Scientist: How does a small protein grip a surface where lysines and arginines surround exposed hydrophobic side chains? That is the problem posed by this site on a transposase IS200-like domain-containing protein from the Patescibacteria group.

The target is: MPRGPRFVFQNAFYHVFNRGINKQPIFLKEKDYQFFLNKLLDLKNKKKYDHSIYAFCLMPNHFHISIHTRKTPISKIMASLTTSYSMYFNRTNNHFGPVFQNRFKSILIESDSYFLQLSQYIYLNPVKAKITHDPILYPYSSIKEALGKEPLKFLDEDIVRLIGDTKGSQKQYEKFIYDGIKEDHTELAKLFEKEEAVLGSDRFSTLAKKKYLRRRYKNNA

The starting 94-residue minibinder is: MKKITFKNGDDFEKFNFDREEIKEMAEFLINNPPSDDVEEVEEVKAYVDGNILTIKVKFKLKDGSYLTEYGQVFNDPDDDTYKAVFEKREKSKK

Predicted complex (target, then binder):
């Protein structure tokens, strides 16, 4: 199947995800999850990359991250994250080949249109996989931070622009996520797990394609 | 800690890494040896050959033999967002 283009821009909102080769687990034990999470923090705290994280969920054989880039491109962020984790995984678990399938997948998303749906999709992954019946019980996601049950550590304060800054807005966000428990997520999975370059209005998609073509023409000159 | 040697003219940029990131990967490999019997680090080297970035760490073992580890990152020539990570190990008397 032909691969879609990867739109690598500054100031862009993405869903990024990757899966273990042959659907193999990428996290075998607690310390594997912790290494990945520590690297995710180090990209901001030590490397001073300027992205914001809006949601994540680490499933046993794949992960999902909702991420807003600024100057540091998504390809650099993900290269650092997944290469470092793969070296750790190989050494720690006596694994010698690739951990992930060939490339991370990314979808450029118009945040005003899809932020809530993506967040619900990400946080309900453990419920839809029948690992837990309540997403708050899954330890390897950012849901407790997102719902105000824990202080922000991975998530960034600018998420308030998308959720709202009142207790009422926070409760509406929580309700929206929990309403998804009884919904069929087959179509959301198709939407958010494609190697689709752009998800948004027709205007947004057209502008992103024009910007991508201008950058490719300039770089090829 | 043993200083990492970079080969002059290597193009680490096509892997989306700077030299500090390569150094951190090498430090991880040094600090997590594949055997309990490591006496010292003999050589640490990072180099690019085509689309393969290699971080080599040669360990001297307590029995006088050597264990060499190669952390390798493959970059797909047709899509620079492809990274596959391999590990190879070899034992030797020298």
């Amino acid at each position: 199947m032909p691969r879609g283009p990867r739109f690598v821009f500054q100031n862009a909102f993405y869903h990024v995800f990757n899966r273990g080769i042959n659907k193999q687990p990428i996290f075998l034990k607690e310390k594997d999850y912790q290494f990945f999470l520590n690297k995710l923090l180090d990209l901001k705290n030590k490397k001073k990359y300027d992205h914001s994280i809006y949601a994540f969920c680490l499933m046993p054989n794949h992960f999902h991250i909702s991420i807003h880039t600024r100057k540091t491109p998504i390809s650099k962020i993900m290269a650092s994250l997944t290469t470092s984790y793969s070296m750790y995984f190989n050494r720690t678990n006596n694994h010698f080949g690739p951990v992930f399938q060939n490339r991370f997948k990314s979808i450029l998303i118009e945040s005003d249109s899809y932020f809530l749906q993506l967040s619900q999709y990400i946080y309900l992954n453990p419920v839809k996989a029948k690992i837990t019946h309540d997403p708050i019980l899954y330890p390897y996601s950012s849901i407790k931070e997102a719902l105000g049950k824990e202080p922000l550590k991975f998530l960034d304060e600018d998420i308030v622009r998308l959720i709202g800054d009142t207790k009422g807005s926070q409760k509406q966000y929580e309700k929206f996520i929990y309403d998804g428990i009884k919904e069929d997520h087959t179509e959301l999975a198709k939407l958010f797990e494609k190697e689709e370059a752009v998800l948004g209005s027709d205007r947004f998609s057209t502008l992103a394609k024009k910007k991508y073509l201008r950058r490719r023409y300039k770089n090829n000159a | 800690m043993k200083k990492i040697t970079f080969k002059n003219g290597d193009d680490f940029e096509k892997f989306n890494f700077d030299r500090e990131e390569i150094k951190e990967m090498a430090e991880f490999l040094i600090n997590n040896p594949p055997s309990d019997d490591v006496e010292e680090v003999e050589e640490v080297k990072a180099y690019v050959d085509g689309n393969i970035l290699t971080i080599k760490v040669k360990f001297k073992l307590k029995d006088g033999s050597y264990l060499t580890e190669y952390g390798q990152v493959f970059n797909d020539p047709d899509d620079d967002t492809y990274k596959a990570v391999f590990e190879k190990r070899e034992k030797s008397k020298k």

Colleague: Every structure and binding effect we discuss is computed rather than measured. The binder meets the site mainly with its second helix and fourth strand. Each mutant is built on the working design and replaces it only if predicted to be better.

Scientist: Does the binder become less sticky with Phe28→Trp + Glu87→Met?

Colleague: No, it is predicted to be stickier, and both edits enter the working design. On helix 2, Trp28 keeps phenylalanine's partners, target Phe35, Tyr88 and Arg91. On strand 4, Met87 gives up a salt bridge to target Arg91 but lies against it and Asn90, retaining contact and a backbone hydrogen bond with Phe96. Added nonpolar contact may outweigh the lost charge pair, though neither edit is isolated.

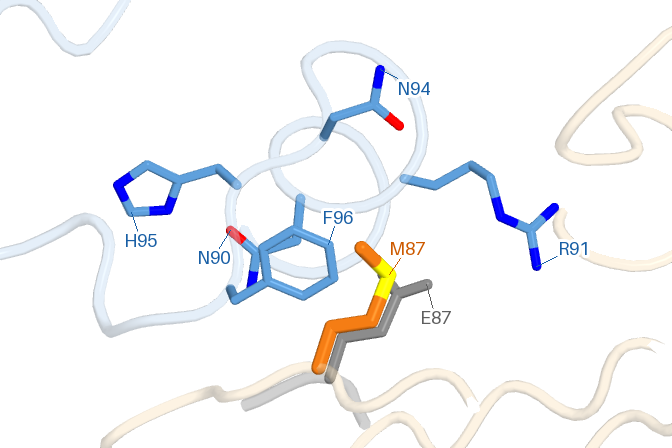
Glu87→Met near target Asn90, Arg91 and Phe96, with the old side chain gray, the new one orange and target residues blue. Each close-up shows one of several predicted models, with close polar atoms joined by dashes; the text counts only contacts that most of the models share.

Scientist: What happens with Glu24→Gln + Phe59→Leu?

Colleague: Predicted binding gets much weaker. Neutral Gln24, on helix 2, loses the salt bridge to target Lys39, a plausible cost on this basic surface. On strand 2, Leu59 loses phenylalanine's faint contact with target Arg91.

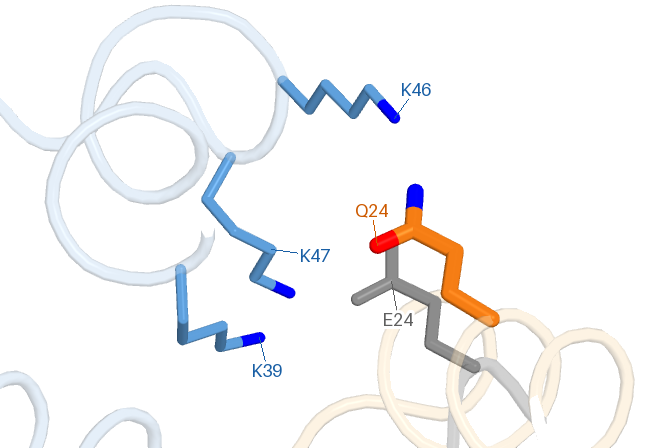
Glu24→Gln near target Lys39, Lys46 and Lys47.

Scientist: Is Pro34→Leu + Phe86→Met an upgrade or a downgrade?

Colleague: A large predicted downgrade. Loop residue 34 touches target Arg91 either way. On strand 4, however, Met86 loses the ring's seat on target Gly97 and Pro98, and neighboring binder Met87 lets go of target Arg91 and Phe96. The flat ring may help position the strand.

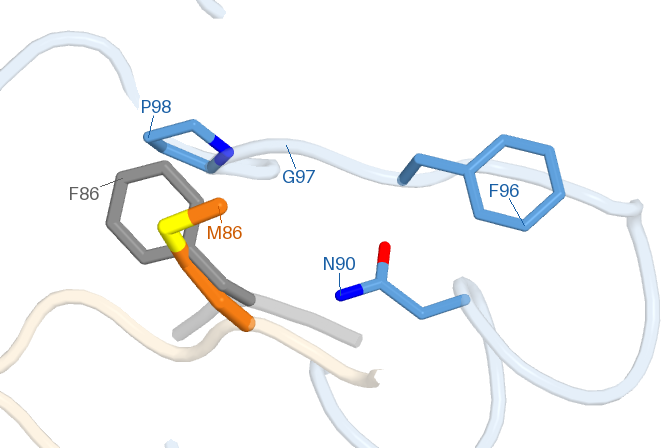
Phe86→Met near target Phe96, Gly97 and Pro98.

Scientist: Could Asn16→Ser + Met87→His weaken the interaction?

Colleague: Yes, severely, in the prediction. The shorter Ser16, in a loop, only grazes target Lys76, where asparagine rested. His87 keeps target Arg91 but loses Asn90 and Phe96, backbone hydrogen bond included. A polar ring may fit this spot poorly.

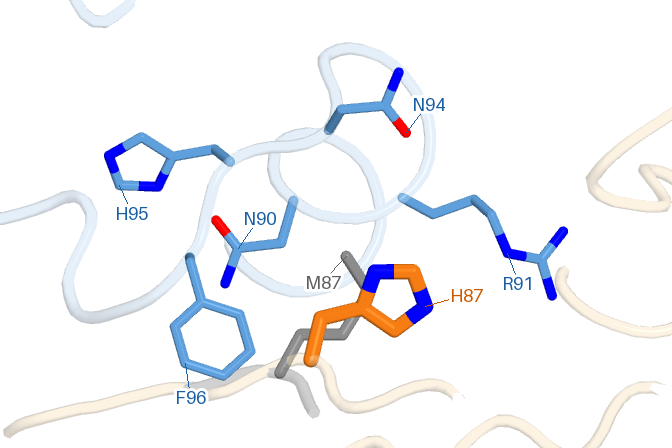
Met87→His near target Asn90, Arg91 and Phe96.

Scientist: Is the binder less sticky with Phe17→Met + Met87→Leu?

Colleague: No, it is modelled as about equally sticky, so the working design stays. Loop residue 17 keeps target Thr83 but loses Ala79. Leu87 loses target Arg91 while preserving Asn90, Phe96 and the backbone bond, suggesting that another aliphatic side chain can serve here.

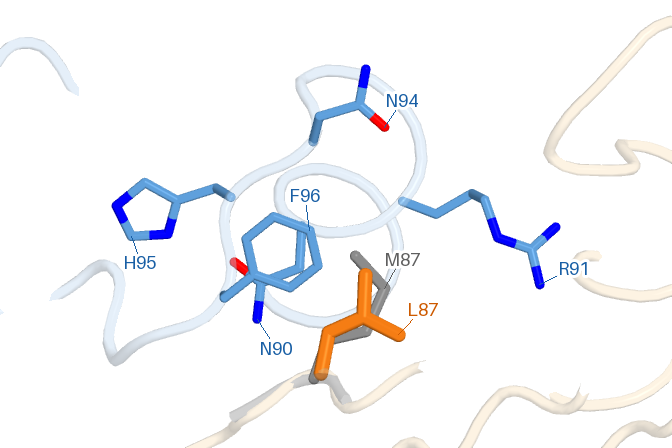
Met87→Leu near target Asn90, Arg91 and Phe96.

Scientist: What if we go with Met25→Leu + Pro33→Leu?

Colleague: Computed binding drops sharply. On helix 2, Leu25 still touches the target's Met87 but trades Thr83 for Ser84. Binder Glu21 loses its hydrogen bond to target Ser80, and the binder's Met87 leaves target Phe96. Loop residue 33 remains marginal to target Arg91. Leucine's branching, or the loss of proline's rigidity, may shift the fit.

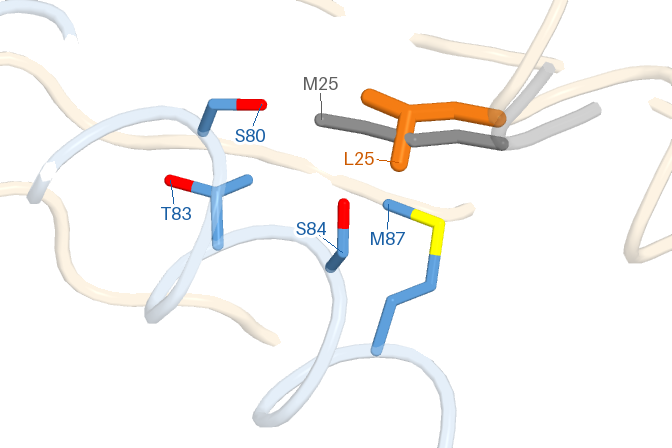
Met25→Leu near target Thr83, Ser84 and Met87.

Scientist: Upgrade or downgrade for Phe86→Gly + Met87→Tyr?

Colleague: A predicted downgrade. Gly86 has no side chain to cover target Gly97 and Pro98. Tyr87 reaches the same main partners as methionine, but the backbone bond to target Phe96 disappears. Glycine's flexibility could also loosen the strand.

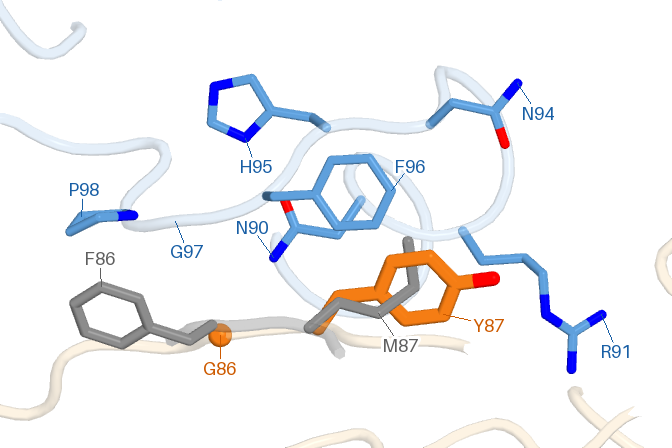
Phe86→Gly + Met87→Tyr near target Arg91, Phe96, Gly97 and Pro98.

Scientist: Could Asp79→Ser + Arg89→His weaken binding?

Colleague: Yes, a large loss is expected. Loop residue 79 forfeits its salt bridge to target Arg103. On strand 4, His89 loses arginine's hydrogen bond to target Asn94 and contact with Phe96, and binder Met87 also leaves Phe96. Removing a positive charge near target Arg91 apparently cannot compensate.

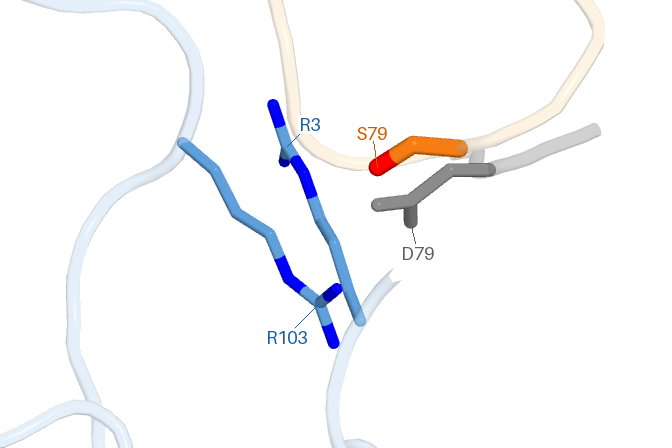
Asp79→Ser near target Arg3 and Arg103.

Scientist: Do we lose stickiness with Glu20→Asp + Leu29→Phe?

Colleague: Yes, a great deal, by prediction. Both sit on helix 2. Residue 20 only brushes target Lys47 either way. Phe29 adds contact with the target's Met87 and still touches Arg91, but loses its backbone hydrogen bond to that arginine. Perhaps the ring displaces the helix end.

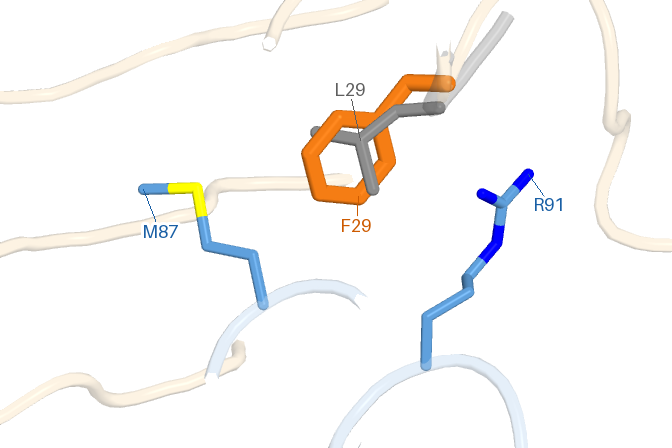
Leu29→Phe near target Met87 and Arg91.

Scientist: What happens with Glu24→Tyr + Leu29→Phe?

Colleague: Modelled binding is much weaker. Tyr24 replaces the salt bridge to target Lys39 with simple contact, adding a hydrogen bond to Asp42. Phe29 again lacks the backbone bond to target Arg91. Both edits repeat earlier losses, which casts suspicion on each without separating them.

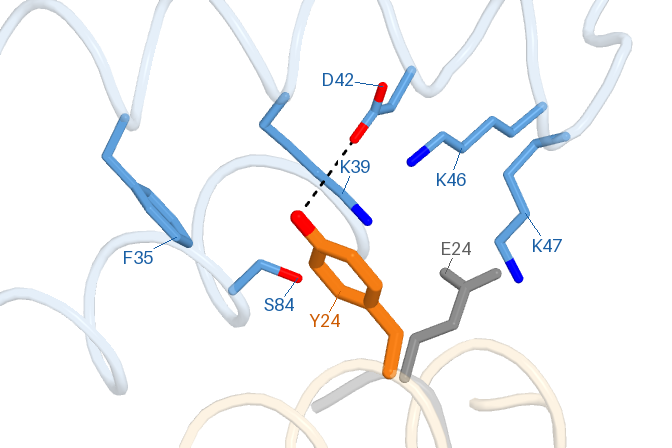
Glu24→Tyr near target Lys39, Asp42 and Lys47.

Scientist: Is Glu20→Arg + Phe59→Met an upgrade or a downgrade?

Colleague: Neither; it is a predicted sideways move, and we keep the working design. Residue 20 stays peripheral to target Lys47 despite the charge reversal. Met59 loses the faint contact with target Arg91, as leucine did. That hints that Gln24 was the costlier edit in the earlier pair.

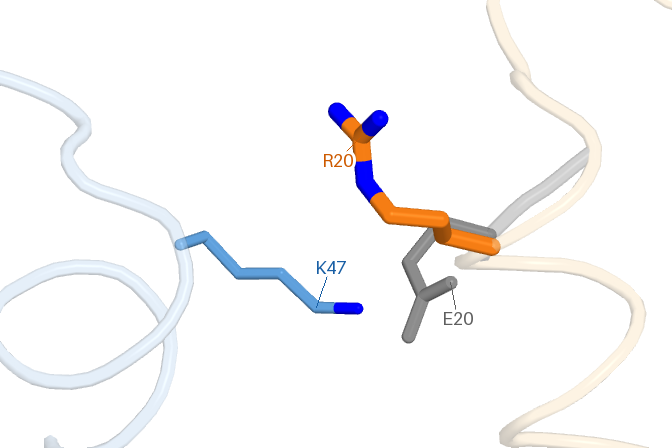
Glu20→Arg near target Lys47.

Scientist: Could Asn32→Tyr + Met87→Tyr weaken the interaction?

Colleague: Yes, the computed loss is large. Yet loop residue 32 keeps its backbone bond to target Arg91, and Tyr87 keeps methionine's contacts, including the bond to Phe96. Binder Pro34 and Arg89 lose target Arg91 and Phe96, respectively. Crowding is possible, but the contacts don't explain so large a drop.

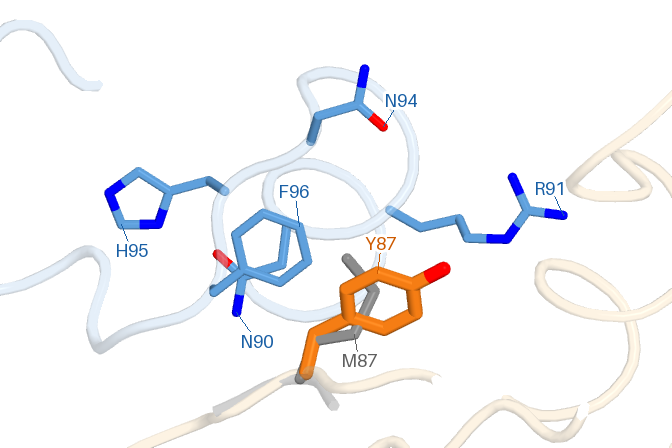
Met87→Tyr near target Asn90, Arg91 and Phe96.

Scientist: Does Asn32→Ala + Arg89→Lys make the binder less sticky?

Colleague: Yes, it is predicted to be less sticky. Ala32 retains the backbone bond to target Arg91. Lys89, like histidine, loses target Asn94 and Phe96, and binder Met87 loses its backbone bond. Arginine's flat, hydrogen-bonding tip may matter more than its charge.

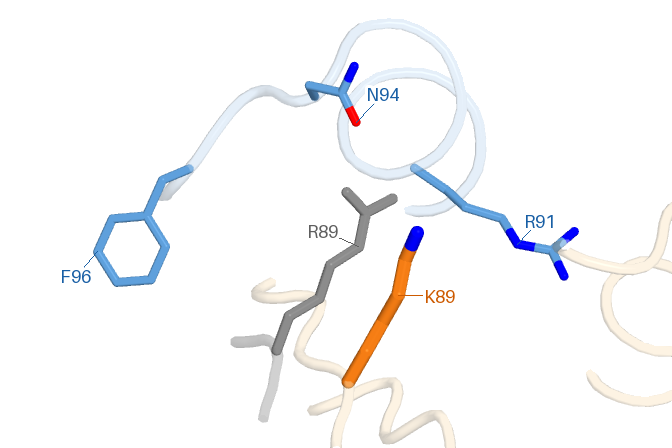
Arg89→Lys near target Arg91, Asn94 and Phe96.

Scientist: What does Glu69→Gln + Thr81→Asp do?

Colleague: Predicted binding gets weaker. On strand 4, Asp81 turns a hydrogen bond with target Arg6 into a salt bridge and adds Ser75, Arg103 and Phe104. But Gln69, on strand 3, loses its salt bridge to target Arg91, and binder Leu29 and Pro34 leave that arginine too. The gains seemingly cannot repay this disruption.

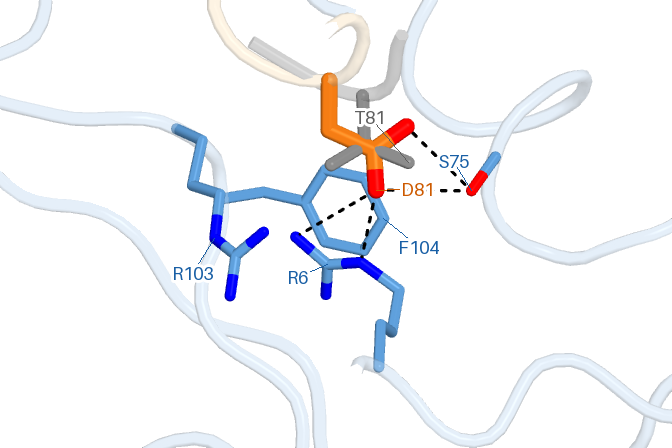
Thr81→Asp near target Arg6, Ser75, Arg103 and Phe104.

Scientist: Is Gly71→Asn + Tyr82→Ala an upgrade or a downgrade?

Colleague: A predicted upgrade, and both edits are kept. On strand 3, Asn71 rests against the target's Met87, which glycine hardly reached. On strand 4, Ala82 gives up tyrosine's contact with target Asn102 and most of that with Arg103. Filling a gap or shedding bulk could help; the contacts don't settle which.

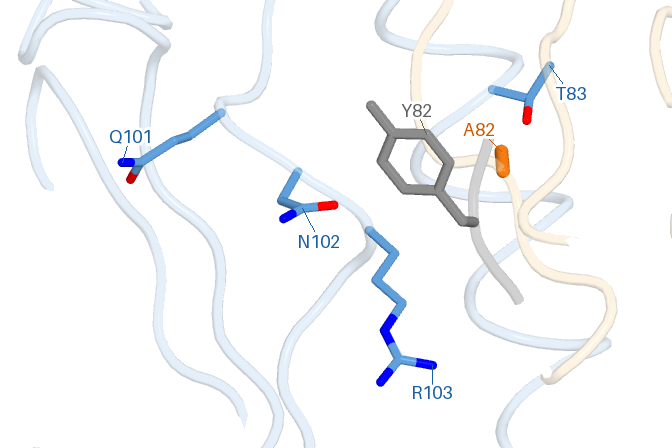
Tyr82→Ala near target Asn102 and Arg103.

Scientist: Which design comes out best overall?

Colleague: That one, carrying Phe28→Trp + Gly71→Asn + Tyr82→Ala + Glu87→Met. It is predicted to bind far better than the start, with a confidently modelled interface.

Its sequence is: MKKITFKNGDDFEKFNFDREEIKEMAEWLINNPPSDDVEEVEEVKAYVDGNILTIKVKFKLKDGSYLTEYNQVFNDPDDDTAKAVFMKREKSKK

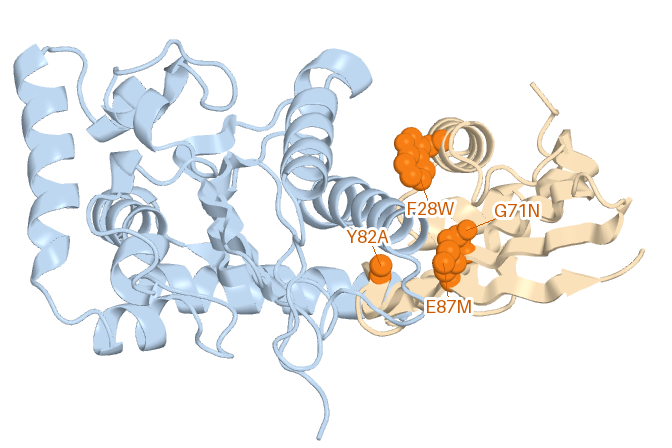
The final complex, with the target pale blue, the binder pale orange and side chains that differ from the start as orange spheres.

Scientist: So what does this target want from a binder?

Colleague: The predictions favor a hydrophobic center with well-placed polar contacts around it, though paired edits make each assignment tentative. On the binder's second helix, that means Met25 against target Thr83 and Met87, an aromatic at 28 against Phe35, Tyr88 and Arg91, and Leu29 with its backbone bonded to Arg91.

On the fourth strand, they favor Phe86 against target Pro98, methionine or leucine at 87 beside Phe96, and Arg89 reaching Asn94. Acids at binder positions 24, 69 and 79 pair with the target's Lys39 or Lys47, Arg91 and Arg103, respectively. Asn71 and a small residue at 82 are favored together.

The changes to avoid, by these predictions, are neutralizing those acids, removing the ring at 86, replacing Arg89, or putting rings at 29 or 87.